The starting design was a 76-residue helical minibinder, modelled against a mostly helical patch of an OmpA family protein from Bermanella marisrubri.

Target sequence: MSQKEVVSEEFPHAGTSMQEGQSLLAANDDESPKQTFLSAVQFDFDSSELTGKARMKLLAKMADLQKQGVSSVSVFGFTDNVGAEAYNKNLAKDRASTVARFLANGGVQINEVVGKPLCCYLVDNESDQNRHVNRRAEIHLGN

Starting binder: VSSLSKKERKKALKKQLRSVVRQMGLDELDIDNDDEVKFTDSLLSVYKKAKKDPSKAEKLKQFIDLIKEYAKVLDD

The two are predicted to dock like this:
Amino acid sequence: MSQKEVVSEEFPHAGTSMQEGQSLLAANDDESPKQTFLSAVQFDFDSSELTGKARMKLLAKMADLQKQGVSSVSVFGFTDNVGAEAYNKNLAKDRASTVARFLANGGVQINEVVGKPLCCYLVDNESDQNRHVNRRAEIHLGN
Amino acid sequence: VSSLSKKERKKALKKQLRSVVRQMGLDELDIDNDDEVKFTDSLLSVYKKAKKDPSKAEKLKQFIDLIKEYAKVLDD
């Protein structure tokens, strides 16, 4: 019984209430690895190159991760809502890959590198400022 | 927090980073270049070298603290 892949997700992250005592399933509502978020960096439009700001943020983060003894991380790349799906699939993966390579060069072990185009927006895509927030890569704890 | 303050804070932090790296006995940072990519590559190189040497642990901590301050200035 393979789990998760067909889930379509309509349910588990609904903030299931805590009324059920210990079976609150707060862990379920928190869904590993979504509680594993560590940091994010943003990208300019149509770019998977790290800005100077992003590079400094990643350097600071990798030092923290190694001090805390984190064994590995996964990196997820995202796009805003602009452009064709196939194009954004590559762009999302390239963003994740670029961040993963920077971290690996600094000695951080990489678990997964995944592109997630045209989804999972942090804010609406109604302004350039908001689209910039969505053009990002996220770093999560790995297994 | 004026534009004067941000530019001057960046320059001061670059000088402090150069000083800490110098105290670690590692290659001097070029802080007179506007190329942020080259500068951050140099910082990564220092990090990789310093973390291999336990005798540099205290200075490495100072180095990382300055990097965090610099990142905050860029975020401003």
């Amino acid at each position: 019984m393979s789990q998760k892949e067909v889930v379509s997700e309509e349910f588990p992250h609904a903030g299931t209430s805590m009324q059920e005592g210990q079976s609150l399933l707060a862990a379920n509502d928190d869904e590993s690895p979504k509680q594993t978020f560590l940091s994010a960096v943003q990208f300019d439009f149509d770019s998977s190159e790290l800005t100077g700001k992003a590079r400094m943020k990643l350097l600071a983060k990798m030092a923290d991760l190694q001090k805390q003894g984190v064994s590995s991380v996964s990196v997820f790349g995202f796009t805003d809502n602009v452009g064709a799906e196939a194009y954004n699939k590559n762009l999302a993966k390239d963003r994740a890959s670029t961040v993963a390579r920077f971290l690996a060069n600094g000695g951080v072990q990489i678990n997964e590198v995944v592109g997630k185009p045209l989804c999972c927006y942090l804010v609406d895509n109604e302004s350039d400022q908001n689209r910039h927030v969505n053009r990002r890569a996220e770093i999560h704890l790995g297994n | 927090v004026s534009s004067l303050s941000k530019k001057e804070r960046k320059k001061a932090l670059k000088k402090q980073l150069r000083s800490v790296v110098r105290q670690m006995g590692l290659d001097e940072l070029d802080i007179d270049n506007d190329d942020e990519v080259k500068f951050t590559d140099s910082l990564l190189s220092v990090y990789k070298k310093a973390k291999k040497d336990p005798s540099k642990a205290e200075k490495l901590k100072q180095f990382i603290d300055l990097i965090k301050e610099y990142a905050k200035v860029l975020d401003d």

Binder helices 2 and 3 formed the interface. Their hydrophobic side chains covered target M56, L59, A60, M62, A63 and F102, while binder D41, K68 and D75 made salt bridges to target R55, D64 and K53, respectively. All structures and outcomes here were predicted computationally, not measured by experiment. Each trial was built on, and compared with, the best design so far, the parent.

## Trial 1: Y47A + K48I

Binder Y47 lay across target L59, M62 and A63 and hydrogen-bonded to Q66, while binder K48 bonded to target N105. The modelled interface deteriorated sharply, and the binder could not be placed reliably. Losing the broad aromatic ring is a plausible cause, though neither swap was tested alone.

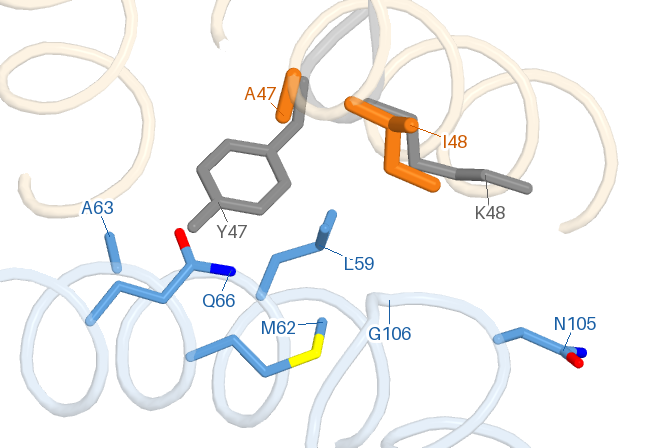
Y47A + K48I near target L59, M62, Q66 and N105, with old side chains gray, new ones orange and target residues blue. Dashes in these pictures mark polar contacts in a single prediction; the text follows the consensus of the predictions, so the two can differ.

## Trial 2: L43I + K48Y

Binder L43 touched target M56 and L59, and binder K48 bonded to target N105. The calculation strongly disfavored the pair. The isoleucine kept only M56, and the tyrosine rested against target N105 and G106 without the hydrogen bond. Contacts also changed elsewhere along helix 2, suggesting that it had shifted.

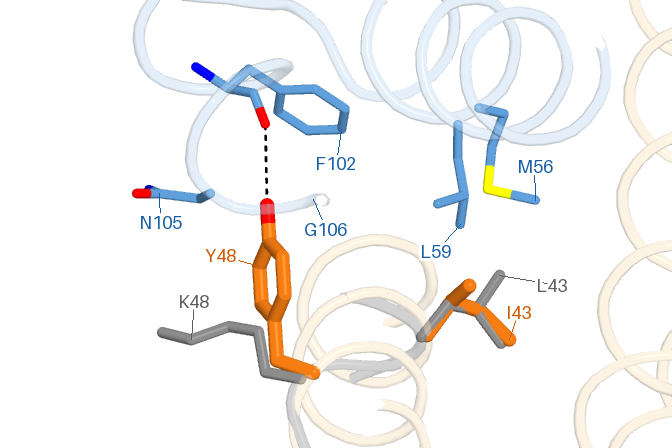
L43I + K48Y near target M56, L59, N105 and G106, with the old binder laid onto the new pose.

## Trial 3: T40V + K51L

Binder T40 sat against target R55 and M56, and binder K51 hydrogen-bonded to the backbone of target G106. The modelled interface improved, and this became the parent. Valine kept the threonine's contacts, while the leucine met target Q66, which lost its hydrogen bond to binder Y47. Extra nonpolar contact at either position may have supplied the gain.

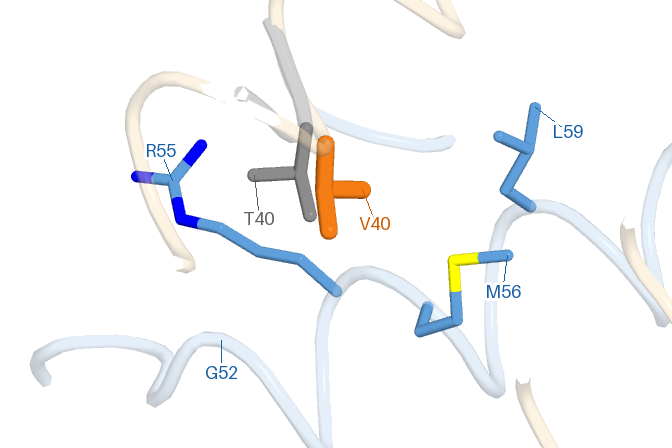
T40V beside target G52, R55, M56 and L59.

## Trial 4: L43V + K48R + A71G

In the parent, L43 touched target M56 and L59, K48 bonded to the side chain and backbone of target N105, and A71 grazed target M56 and A60. The combination was computed to be very unfavorable, with no dependable pose. Glycine may have destabilized helix 3, but the three effects could not be separated.

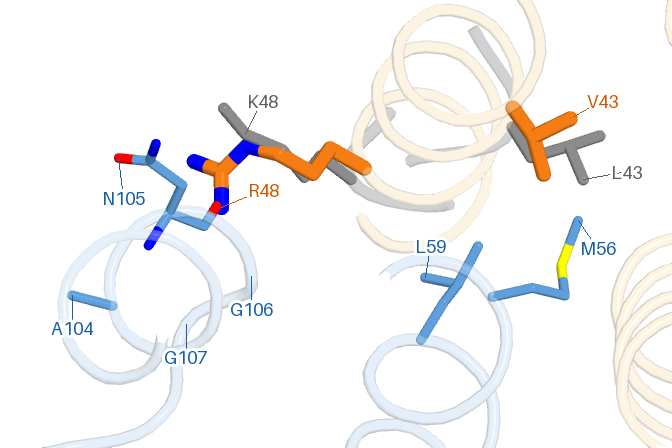
L43V + K48R near target M56, L59 and N105.

## Trial 5: V37M + K48Y

Binder V37 leaned on target R55, and binder K48 held target N105. The modelled interaction got much weaker, leaving the placement uncertain. Tyrosine at 48 had now appeared in two disfavored pairs, perhaps because it could not reproduce the lysine's hydrogen bonding.

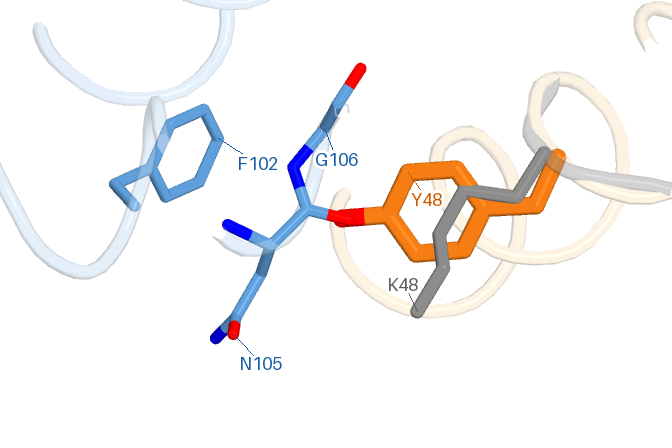
K48Y beside target F102, N105 and G106.

## Trial 6: V40L + I64F

Binder V40 contacted target R55 and M56, and binder I64 contacted target A63. The calculation heavily disfavored these swaps and settled on no clear pose. Both enlarged a side chain already against the target, so crowding at either seems likely.

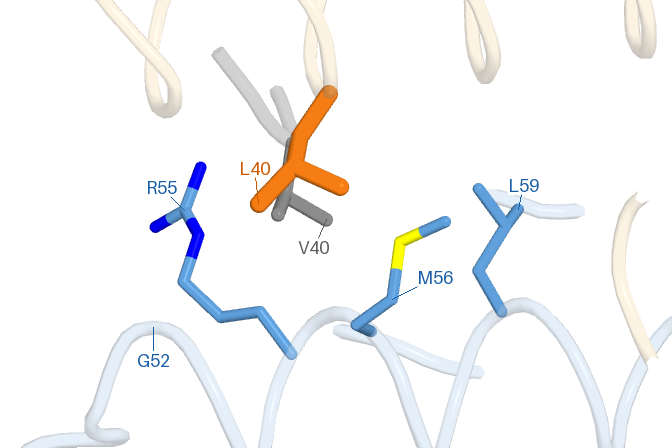
V40L beside target G52, R55, M56 and L59.

## Trial 7: L43Q

Binder L43 lay against target M56 and L59. This single swap was computed to be highly unfavorable, and no trustworthy pose emerged. Glutamine's long polar side chain may have carried its amide onto a hydrophobic surface with no hydrogen-bond partner.

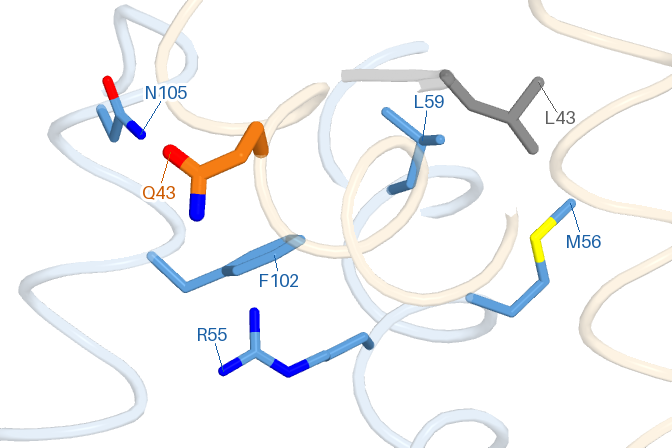
L43Q near target M56, L59 and F102, with the variant laid onto the parent's pose.

## Trial 8: V37F

Binder V37 touched target R55. The modelled interface deteriorated markedly. Yet F37 kept that contact and added a backbone hydrogen bond to the arginine, and binder F39 reached target M56. The contacts do not explain the result.

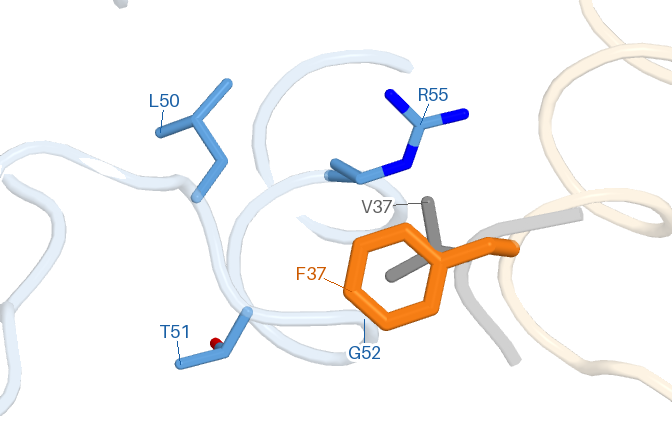
V37F beside target L50, T51, G52 and R55.

## Trial 9: V40W + K48H

Binder V40 sat against target R55 and M56, and binder K48 bonded to target N105. The modelled interaction got far weaker, without a reliable docking arrangement. Tryptophan was probably too bulky for position 40, although losing the lysine could also have mattered.

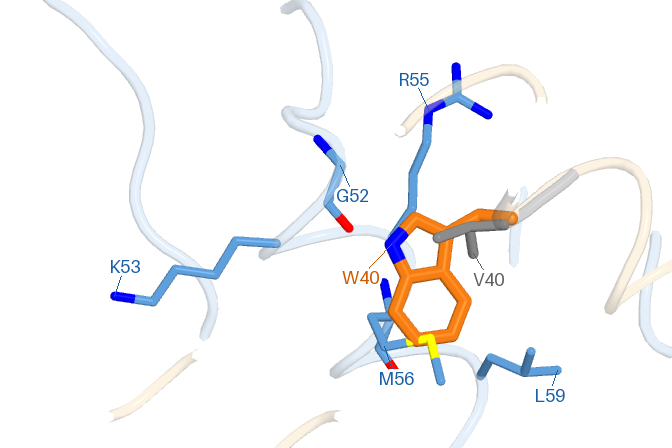
V40W near target G52, R55 and M56, with the variant laid onto the parent's pose.

## Trial 10: D41E + L43T

Binder D41 formed the salt bridge to target R55, and binder L43 covered target M56 and L59. The pair was strongly disfavored by the calculation. Both new side chains only brushed those partners, and the bridge was gone despite the conserved charge. Binder F39 gained target M56, but binder L44 lost target M62 and binder K48 lost its bond to the target N105 backbone, suggesting a looser fit.

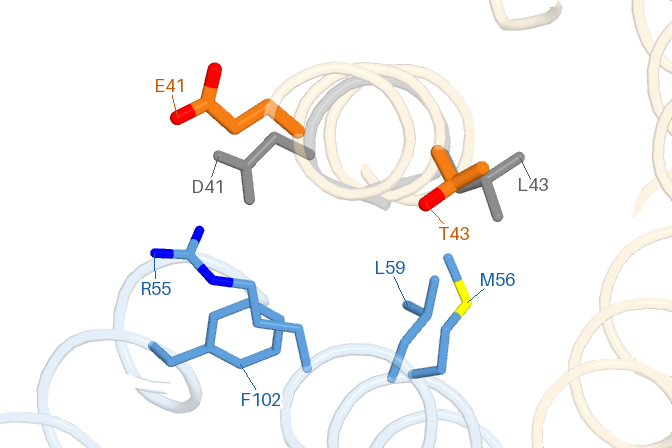
D41E + L43T near target R55, M56 and L59.

## Trial 11: S42N + Q62I + D75Q

Binder S42 and Q62 had no persistent target contact, whereas binder D75 paired with target K53. The modelled interaction got weaker. The first two positions stayed off the target, and Q75 lay against target K57 instead. The lost charge pair is the most visible candidate.

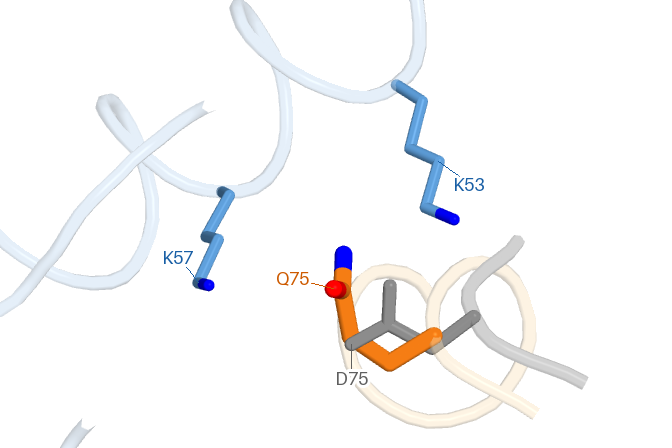
D75Q beside target K53 and K57.

## Trial 12: V21A + L43S + D75E

Binder V21, in helix 1, was outside the interface; binder L43 touched target M56 and L59, and binder D75 bridged to target K53. The modelled interface was essentially unchanged in quality, and the parent stayed. Serine just skimmed L59, glutamate touched K53 without a salt bridge, and binder F39 reached target M56. Leucine at 43 was therefore dispensable in this combination, though the contacts do not show why.

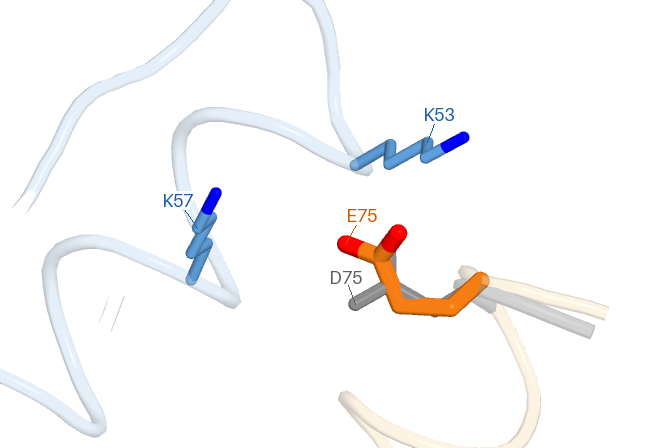
D75E beside target K53 and K57.

## Trial 13: L26Y + V40A + D75E

Binder L26, in a loop, made no lasting target contact; binder V40 met target R55 and M56, and binder D75 paired with target K53. The calculation favored the set, which became the parent. Alanine kept both contacts, glutamate touched K53 without bridging, and binder L43 lost target L59. A smaller residue at 40 may have eased the fit, but no swap was isolated.

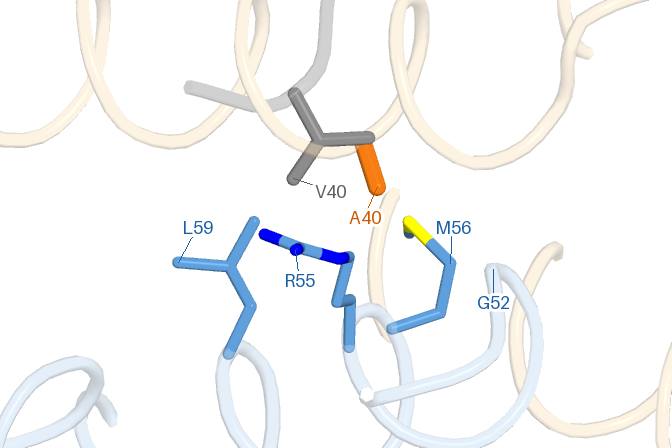
V40A beside target G52, R55, M56 and L59.

## Trial 14: I67P + A71V

In helix 3, binder I67 spanned target M56, L59 and A60, and binder A71 touched target M56. The pair was computed to be unfavorable. Proline kept only A60, while valine contacted target M56 and K57. Binder L43 regained target L59, but binder L74 lost target M56. Proline probably cost packing and disturbed the helix.

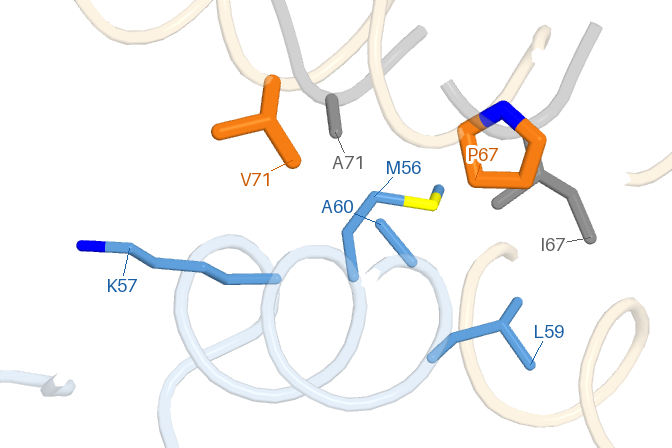
I67P + A71V near target M56, K57, L59 and A60.

## Trial 15: L44R + L74T

Binder L44 nestled against target M62 and F102, and binder L74 against target K53 and M56. The modelled interface deteriorated greatly. Arginine made wider contact but brought its positive charge close to target R55, threonine scarcely reached its partners, and binder Y47 lost target M62. Repulsion and thinner packing may both have contributed.

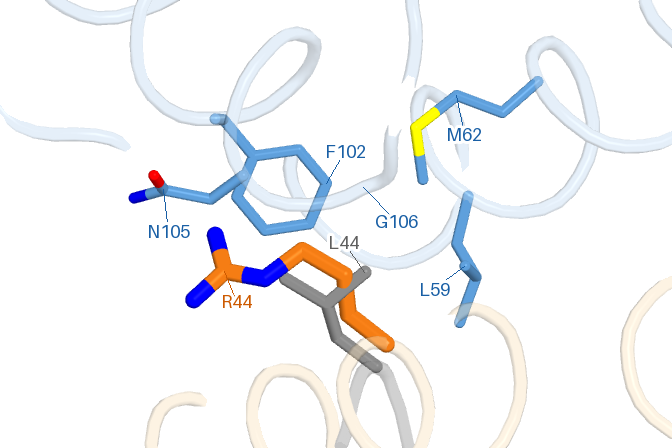
L44R among target L59, M62, F102 and N105.

## Trial 16: D41N

Binder D41 was salt-bridged to target R55. The modelled interaction got weaker. Asparagine still hydrogen-bonded to the arginine, and since it is nearly the same shape as aspartate, the missing charge likely accounts for the difference.

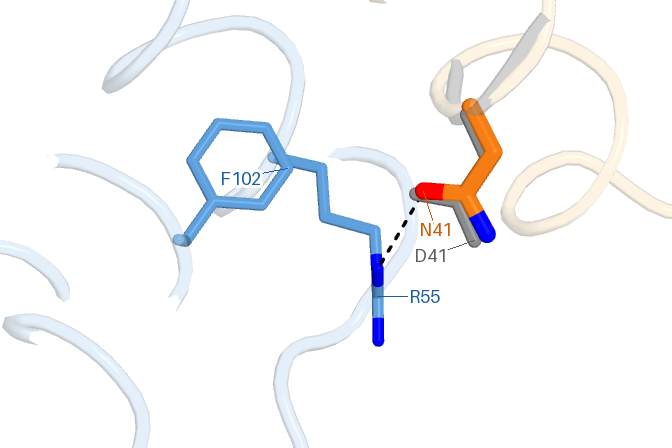
D41N beside target R55 and F102.

## Trial 17: L44E

Binder L44 contacted target M62 and F102. The swap was computed to be very unfavorable, and the binder had no well-defined placement. Both charges had now fared badly here, this one alone, which suggests a cost for burying charge against these hydrophobic residues.

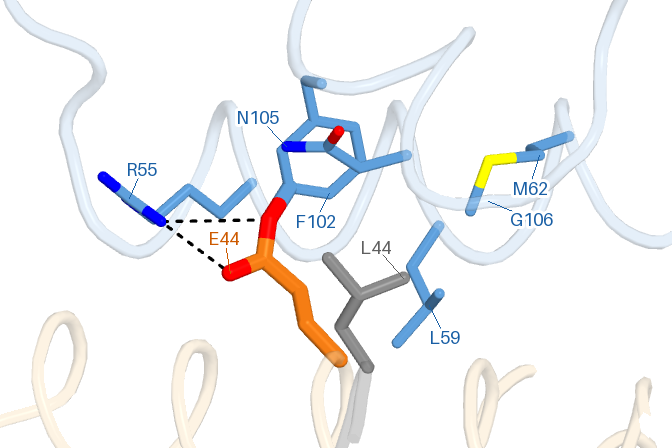
L44E among target R55, L59, M62 and F102.

## Trial 18: K72A

Binder K72, in helix 3, had no regular contact with the target. The modelled interface improved, and the swap was kept. Alanine made no steady contact either, so any explanation is indirect: it may stabilize the helix or reduce repulsion from the target's lysines.

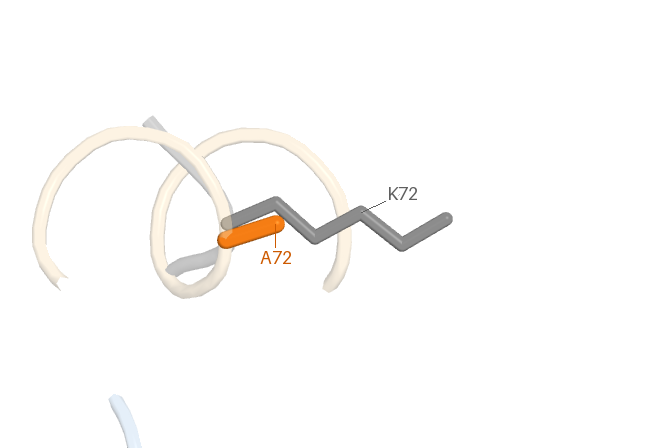
K72A, with no target residue close enough to be drawn.

## The final design and what the target wants

The best design carried L26Y + T40A + K51L + K72A + D75E, and the calculation strongly favored it over the start, with a confidently predicted interface.

Final binder: VSSLSKKERKKALKKQLRSVVRQMGYDELDIDNDDEVKFADSLLSVYKKALKDPSKAEKLKQFIDLIKEYAAVLED

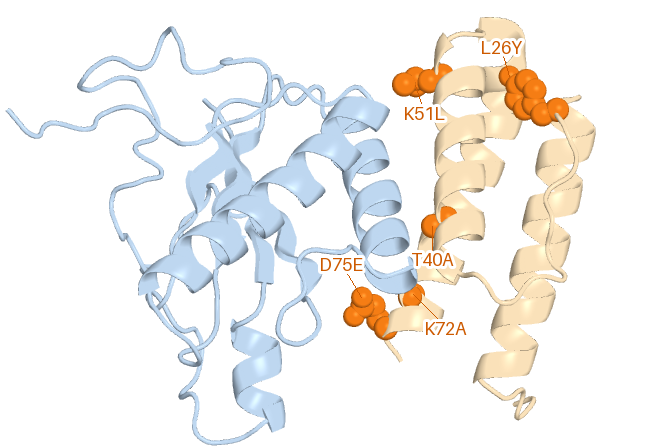
The final complex, with the target pale blue, the binder pale orange and side chains that differ from the start as orange spheres.

The predictions favor a hydrophobic face spread over two binder helices. On helix 2, L44 and Y47 covered target L59, M62, A63 and F102, and L51 met target Q66. On helix 3, I67, Y70, A71 and L74 gathered around target M56, and I64 met target A63. Position 40 appears to want a small nonpolar side chain, since alanine and valine occurred in favored combinations, and leucine and tryptophan in strongly disfavored ones. Leucine remains the safest choice at 43, although serine was tolerated in one combination.

At the rim, the predictions favor aspartate at binder position 41, facing target R55. Binder K48 seems worth keeping for its hydrogen bonds to target N105, though it was never swapped alone. The bridge from binder K68 to target D64 persisted untested, while the one to target K53 was expendable. The calculations argue against charge at 44, glutamine at 43 and phenylalanine at 37, and, less directly, against proline or glycine on the contact face of helix 3.